# Design review: a nanobody against the Nitrosotenuis ChsH2 rubredoxin-like zinc ribbon domain-containing protein

Target sequence: MRFEDELKKGSFIVGRCPKCHITVWPPSDFCTKCFEKLEYSPITQPGVLIEWSSKEGKVFGIVEFEQTVRVIGALAGSPSFNVGQKMIIQECGYENSPIFLFYPDSS

Starting nanobody, numbered sequentially along the chain: EVQLVESGGGLVQAGGFLRLSCELRGSTISDDNMAWFRQAPGKEREFVAGMRDGSRSGEFVKGRFTISRDNAKSTVYLQMSSLKPEDTAIYFCARTGLVSQGFIRGRRIYWGRGTQVTVSS

A model of the two together, with the target as the first chain:
């Protein structure tokens, strides 16, 4: 499974170990903890905003999914952001690197 | 940089024995997760034996291959016995380690270049 192609389709696919239950990103063929063959499935739950900064009116942050996967992306959909708040993936893609756009989870 | 160097492969008759070695260079193996994999021509790479989690052998080699280590030499071994022609493959040492590259951090699997084992009937 090519994770770049899945991101281009708008799907954030991670590896999941059926034995030790860790989440692996970028996905590999085998678990990076126990060497079990990984299963692949999309991220469907909100992430947690770990930190953010702004430059020239653009806001970027690090969002943590499933307590282990941290990715960087643009933040939007709110005038302000707080560390610890829930974030969802509004858009994702791939151009030379992963591209993410995160919005607050309004749940 | 961490490097894995396999050795000890060769040609052996069925029923024979071999010991493969994997020297870890640029680090030590005290608590690292280490394993052996193999890949026959036209087949996917498969787990052979691991140092962790209680299960030491893959399904196809159960009871015949034993993994061990020598921390002082930073070396992991695969003791192979009762070899069969279907054990013919390139054998790879594998190690997990933490990687940081740009803003991405995570664990990845480091692979050696492999050592050929050929078992004749």
């Amino acid at each position: 499974m090519r994770f770049e192609d899945e991101l281009k389709k708008g799907s954030f696919i991670v590896g999941r170990c059926p034995k030790c239950h860790i989440t692996v990103w970028p996905p590999s063929d085998f678990c990076t903890k126990c060497f079990e063959k990984l299963e692949y499935s999309p991220i469907t739950q909100p992430g947690v905003l770990i930190e953010w900064s702004s430059k020239e009116g653009k806001v970027f942050g690090i969002v943590e999914f499933e307590q282990t996967v941290r990715v960087i992306g643009a933040l939007a959909g709110s005038p302000s952001f707080n560390v610890g708040q829930k974030m969802i993936i509004q858009e994702c893609g791939y151009e030379n690197s992963p591209i993410f756009l995160f919005y607050p989870d309004s749940s | 940089e961490v490097q894995l160097v396999e050795s000890g492969g060769g040609l052996v008759q069925a029923g024979g024995f071999l010991r493969l070695s994997c020297e870890l260079r640029g680090s030590t193996i005290s608590d690292d997760n280490m394993a052996w994999f193999r890949q026959a021509p036209g087949k996917e790479r498969e787990f052979v034996a691991g140092m962790r989690d209680g299960s030491r052998s893959g399904e196809f080699v159960k009871g015949r291959f034993t993994i061990s280590r020598d921390n002082a030499k930073s070396t992991v071994y695969l003791q192979m016995s009762s070899l069969k022609p279907e054990d013919t493959a390139i054998y790879f040492c594998a190690r997990t380690g933490l990687v940081s590259q740009g803003f991405i951090r995570g664990r990845r699997i480091y692979w050696g270049r492999g050592t050929q084992v050929t078992v004749s009937s």

All structures and binding effects described here were predicted by computation, and none was measured in an experiment.

## 1. Ala94→Trp

Replacing binder Ala94 with tryptophan, at the base of CDR3, was predicted to impair binding. Neither the starting nanobody nor this variant could be placed reliably on the target, so contacts could not explain the loss.

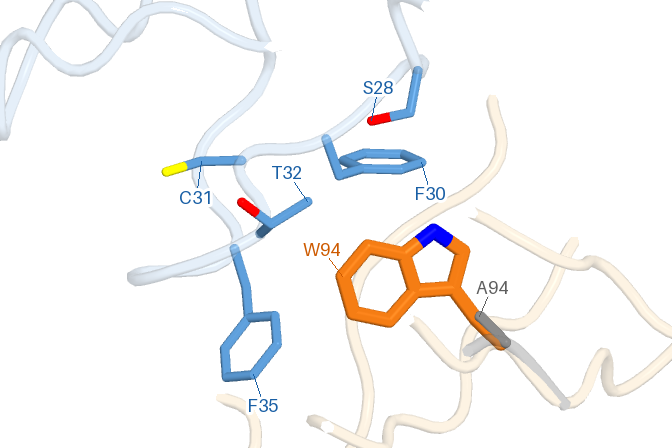
Ala94→Trp near target Phe30, Thr32 and Phe35, with the old binder laid onto the new pose; the old side chain is gray, the new one orange and target residues blue. Dashes in these pictures mark polar contacts in a single prediction; some don't hold up in repeat predictions, and the text doesn't count them.

## 2. Ala35→Gln

With Ala35→Gln in CDR1, computed binding went down. The binding mode was again uncertain, and the starting sequence remained the running best.

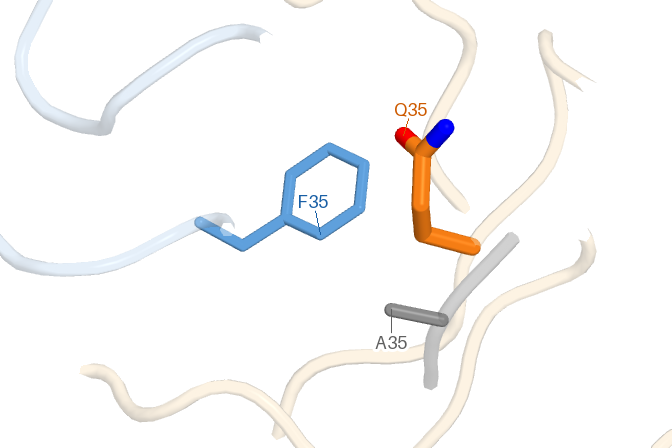
Ala35→Gln beside target Phe35.

## 3. Gln101→Phe and Ile109→Phe

Two CDR3 replacements, Gln101→Phe and Ile109→Phe, were together predicted to improve binding and became the running best. A well-defined pose emerged. Binder Phe101 rested on target Pro26 and Pro98, while binder Phe109 lay against target loop residues Ser28, Phe30, Cys31, Thr32 and Phe35. Aromatic rings pack well against prolines and other aromatics, so the pair probably supplied two anchors, though their contributions were not separated.

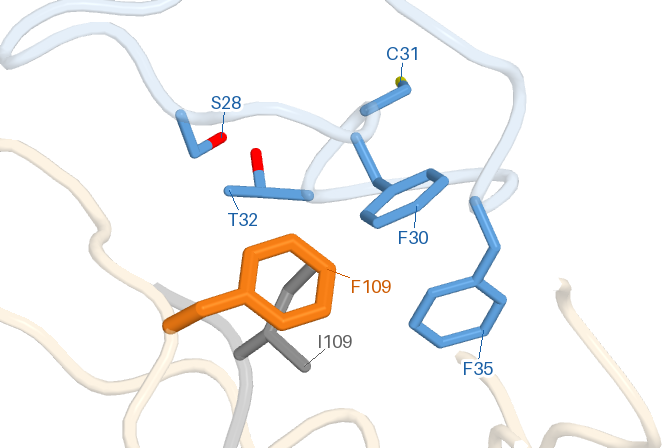
Ile109→Phe among target Ser28, Phe30, Cys31, Thr32 and Phe35.

## 4. Asn33→Ile, Gly50→Thr and Phe109→Arg

The variant combining Asn33→Ile in CDR1, Gly50→Thr in CDR2 and Phe109→Arg in CDR3 was far inferior by the score and was dropped. It had no dependable pose. Binder Asn33 had hydrogen-bonded to the backbone of target Thr32 and leaned on target Phe35, which binder Gly50 grazed. A charge in place of the Phe109 ring plausibly suited this largely nonpolar patch poorly, but losing the hydrogen bond or crowding position 50 could also have mattered.

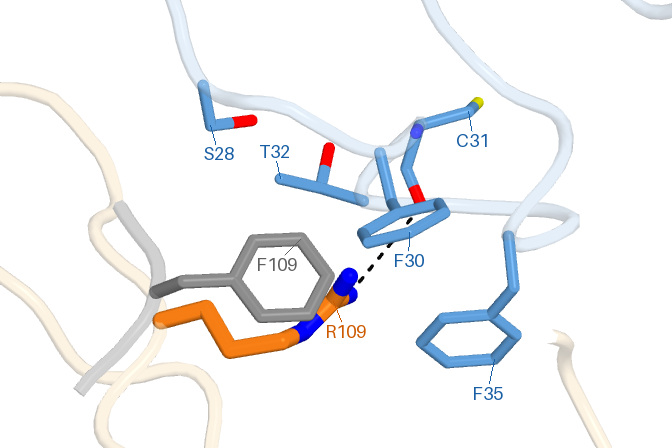
Phe109→Arg with target Phe30, Thr32 and Phe35.

## 5. Arg108→Lys

Arg108→Lys in CDR3 was predicted to be neutral. The arginine had only brushed target Thr32, and the lysine made no lasting contact, suggesting that this side chain contributed little. The running best kept arginine.

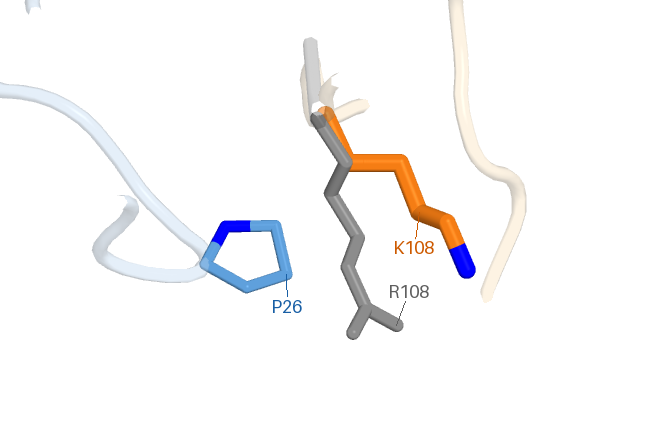
Arg108→Lys shown with target Pro26.

## 6. Thr96→His and Phe109→His

Computed binding went down sharply with Thr96→His and Phe109→His in CDR3, and neither was kept. Binder Thr96 had sat against target Thr32, on the loop that binder Phe109 covered, but the variant could not be positioned with confidence. Histidine may have been too bulky at 96, too polar at 109, or both.

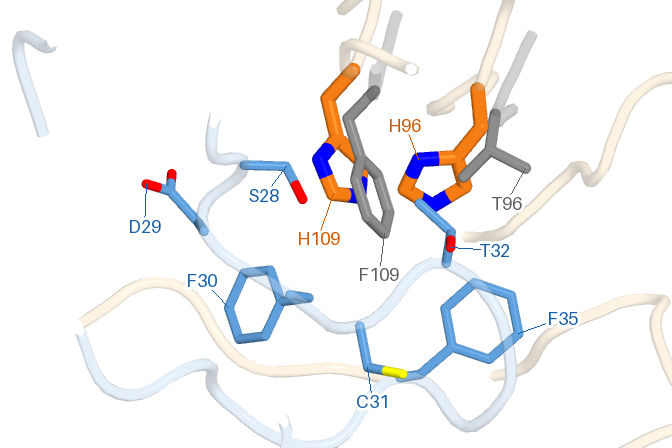
Phe109→His and Thr96→His near target Ser28 through Thr32 and Phe35.

## 7. Phe103→His

Phe103→His in CDR3 left computed binding about level and was not adopted. Phenylalanine had contacted target strand residues Ile62 and Ile72, whereas histidine reached only Ile72. Meanwhile, binder Arg52 gained a hydrogen bond to the backbone of target Lys33. Either these changes offset each other or the phenyl ring had added little.

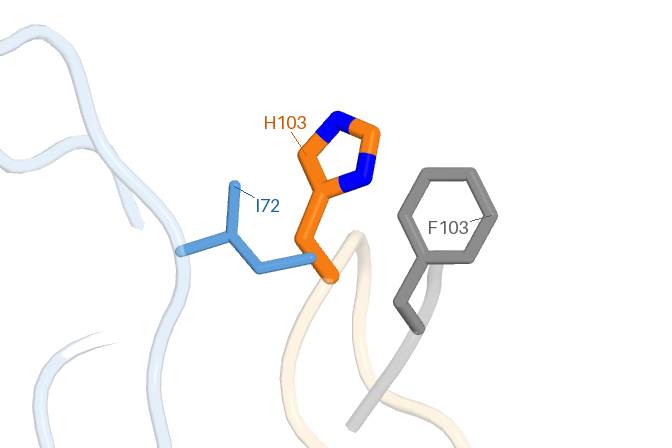
Phe103→His beside target Ile72, with the old binder laid onto the new pose.

## 8. Met34→His, Ala35→Glu and Arg52→Thr

Met34→His and Ala35→Glu in CDR1, with Arg52→Thr in CDR2, were predicted to be strongly deleterious and were discarded. Binder Ala35 had packed against target Phe35, which binder Met34 skimmed, and binder Arg52 had lain against target Lys33. The variant had no reliable pose. Burying glutamate against a phenyl ring was one likely cost, although no replacement was tested separately.

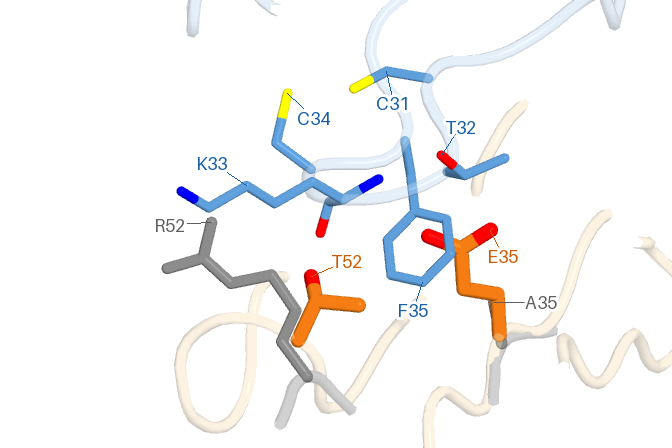
Arg52→Thr and Ala35→Glu near target Cys31 through Phe35, with the variant laid onto the earlier design's pose.

## 9. Arg108→Gly and Phe109→Ser

The CDR3 pair Arg108→Gly and Phe109→Ser was predicted to impair binding severely, so the running best stood. The pose became uncertain. Binder Arg108 had made only marginal contact with target Thr32, making the loss of the ring against target Phe30 and Phe35 the likelier cause. Glycine might also have loosened CDR3.

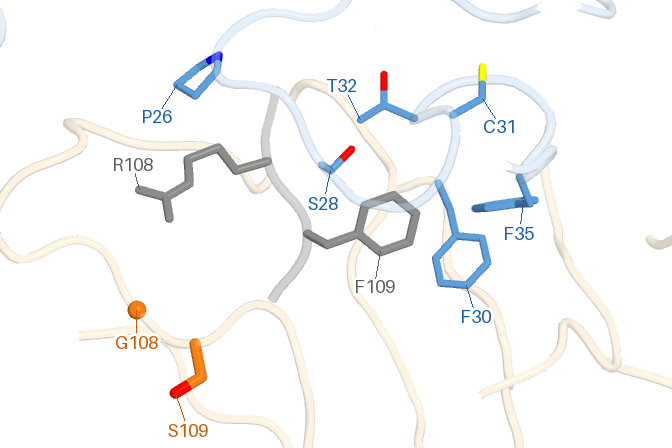
Phe109→Ser and Arg108→Gly near target Pro26, Phe30, Thr32 and Phe35, with the variant laid onto the earlier design's pose.

## 10. Thr96→Val

On its own, Thr96→Val in CDR3 was predicted to be beneficial, and it entered the running best. Both side chains touched target Thr32, so the contacts alone did not explain the gain. Valine has nearly the shape of threonine, with a methyl in place of the hydroxyl, and was probably easier to bury.

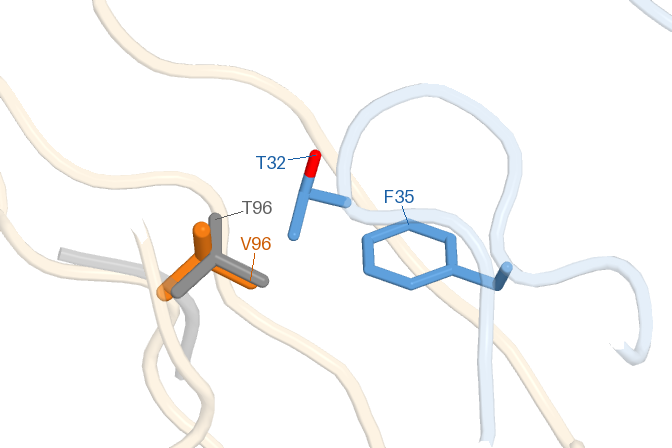
Thr96→Val beside target Thr32 and Phe35.

## 11. Phe101→Thr and Phe109→His

Phe101→Thr with Phe109→His gave a variant far inferior by the score, which was set aside. The first CDR3 ring had covered target Phe3, Pro26 and Pro98, and the second the target loop around Phe30. No trustworthy pose remained, consistent with a need for large nonpolar side chains at one or both sites.

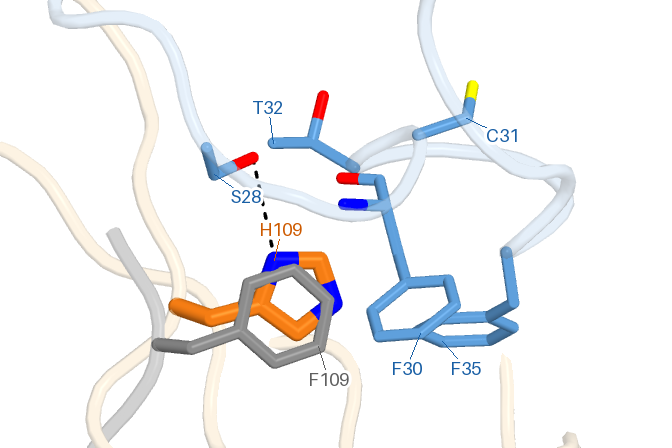
Phe109→His with target Phe30, Cys31, Thr32 and Phe35.

## 12. Asn33→Lys and Phe103→Gly

With Asn33→Lys in CDR1 and Phe103→Gly in CDR3, computed binding went up, and both were carried forward. Binder position 33 exchanged its hydrogen bond to the backbone of target Thr32 for packing against target Lys33, presumably through the lysines' hydrocarbon stems. Glycine kept just a trace of the ring's contact with target Ile72. These contacts did not readily explain the gain; glycine may have let CDR3 settle more comfortably.

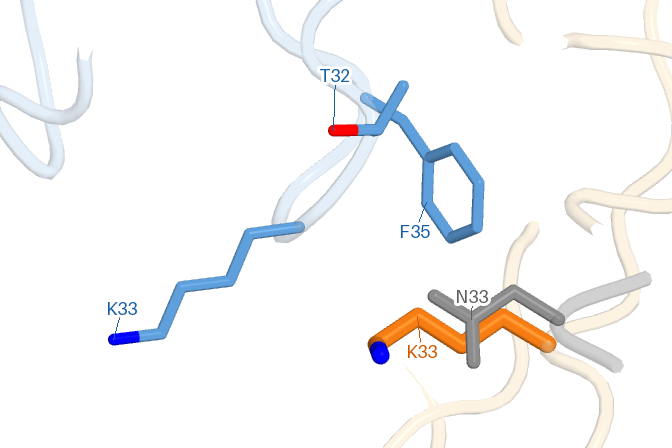
Binder Asn33→Lys near target Thr32, Lys33 and Phe35.

## 13. Arg52→Lys, Gly106→Thr and Arg107→Pro

Arg52→Lys in CDR2, joined by Gly106→Thr and Arg107→Pro in CDR3, was superior by the score and gave the new running best. Binder position 52 lost its hydrogen bond to the backbone of target Lys33 and its packing against target Cys34 and Phe35. However, binder Thr106 reached target Pro26, where glycine had made no stable contact, and binder Pro107 maintained contact with target Thr32.

Elsewhere, binder Lys33 picked up target Phe35, and binder Ile104 picked up target Ile62. Broader packing and a loop stiffened by proline may have outweighed the losses, but the gain could not be assigned to one replacement.

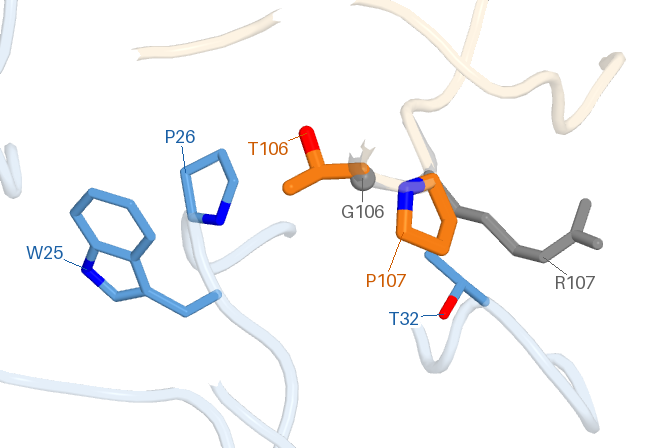
Arg107→Pro and Gly106→Thr near target Trp25, Pro26 and Thr32.

## 14. Arg56→Gly, Gly102→His and Gly103→Asp

Together, Arg56→Gly in CDR2 and Gly102→His and Gly103→Asp in CDR3 were predicted to be deleterious, and none was retained. Position 56 had no persistent target contact in either form. Where the glycines had made only glancing contacts, binder His102 packed against target Pro98 and binder Asp103 against target Ile72, while binder Lys33 lost target Phe35. A carboxylate against isoleucine was probably unfavorable, and the loop may have missed its flexibility.

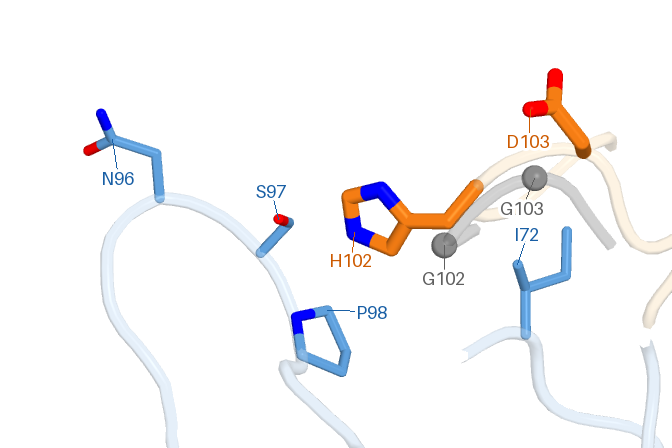
Gly102→His and Gly103→Asp near target Ile72, Asn96, Ser97 and Pro98.

## 15. Phe101→Tyr

The single CDR3 replacement Phe101→Tyr was predicted to impair binding, so phenylalanine stayed. Both rings contacted target Phe3, Trp25, Pro26 and Pro98, but binder Ile104 lost its contact with target Ile72. The added hydroxyl may have been poorly accommodated in this nonpolar site, nudging the neighboring stretch of CDR3.

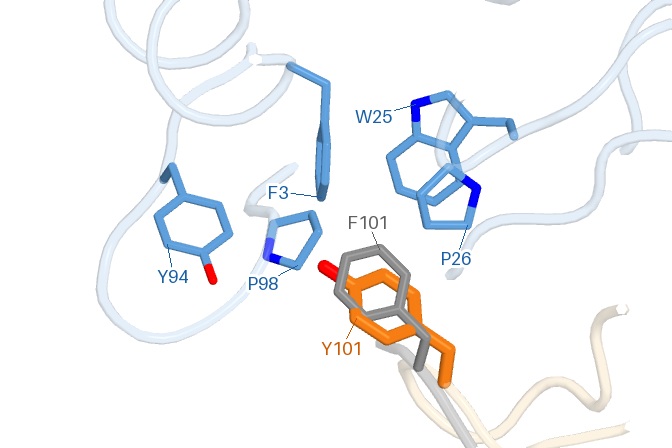
Phe101→Tyr among target Phe3, Trp25, Pro26, Tyr94 and Pro98.

## 16. Lys33→Ile, Phe101→Gln and Phe109→Ile

When Lys33→Ile in CDR1 accompanied the CDR3 reversions Phe101→Gln and Phe109→Ile, computed binding went down steeply, and the variant was rejected. The pose shifted. Binder Gln101 held none of the former ring's contacts, and binder Ile109 kept only target Phe30 and Thr32. Binder Ile33 retained target Phe35 but lost target Lys33, and binder Ile104 left target Ile72. The other accumulated replacements apparently could not make up for the missing rings, though position 33 may have shared in the loss.

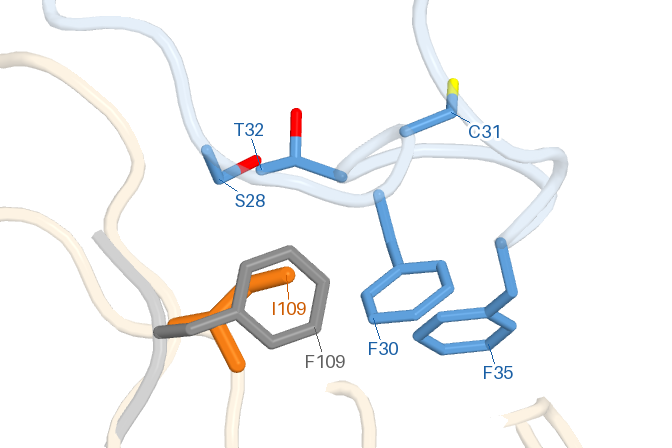
Phe109→Ile with target Ser28, Phe30, Cys31, Thr32 and Phe35.

## The overall best design

Variant 13 was the overall best, far superior to the start by the score and with a confidently predicted interface. It carried Asn33→Lys, Arg52→Lys, Thr96→Val, Gln101→Phe, Phe103→Gly, Gly106→Thr, Arg107→Pro and Ile109→Phe.

Final sequence: EVQLVESGGGLVQAGGFLRLSCELRGSTISDDKMAWFRQAPGKEREFVAGMKDGSRSGEFVKGRFTISRDNAKSTVYLQMSSLKPEDTAIYFCARVGLVSFGGIRTPRFYWGRGTQVTVSS

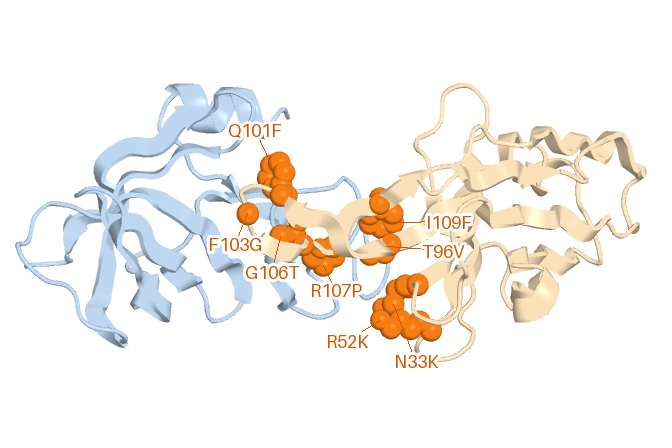
The final complex, with the target pale blue, the binder pale orange and side chains that differ from the start as orange spheres.

## What this target wants from a binder

The predictions favored a mostly nonpolar interface built around two CDR3 phenylalanines: Phe101 against target Phe3, Trp25, Pro26 and Pro98, and Phe109 against the target loop from Ser28 to Phe35. They also preferred valine to threonine at binder position 96, facing target Thr32. Binder Lys33, Lys52, Gly103, Thr106 and Pro107 were supported only as parts of combinations.

Unchanged residues completed the modelled interface. Binder Ala35 and framework Phe37, Arg45, Phe47 and Trp111 surrounded target Phe30 and Phe35. Binder Ile104 lay on target Ile62, Arg70 and Ile72, and framework Glu44 formed a salt bridge with target Lys37.

The predictions disfavored tryptophan at binder position 94 and glutamine at 35 in the starting sequence, and even an added hydroxyl on Phe101. Every variant that gave up Phe109 fared far worse, although each carried other replacements too. More tentatively, they argued against acidic side chains at binder positions 35 and 103, opposite target Phe35 and Ile72.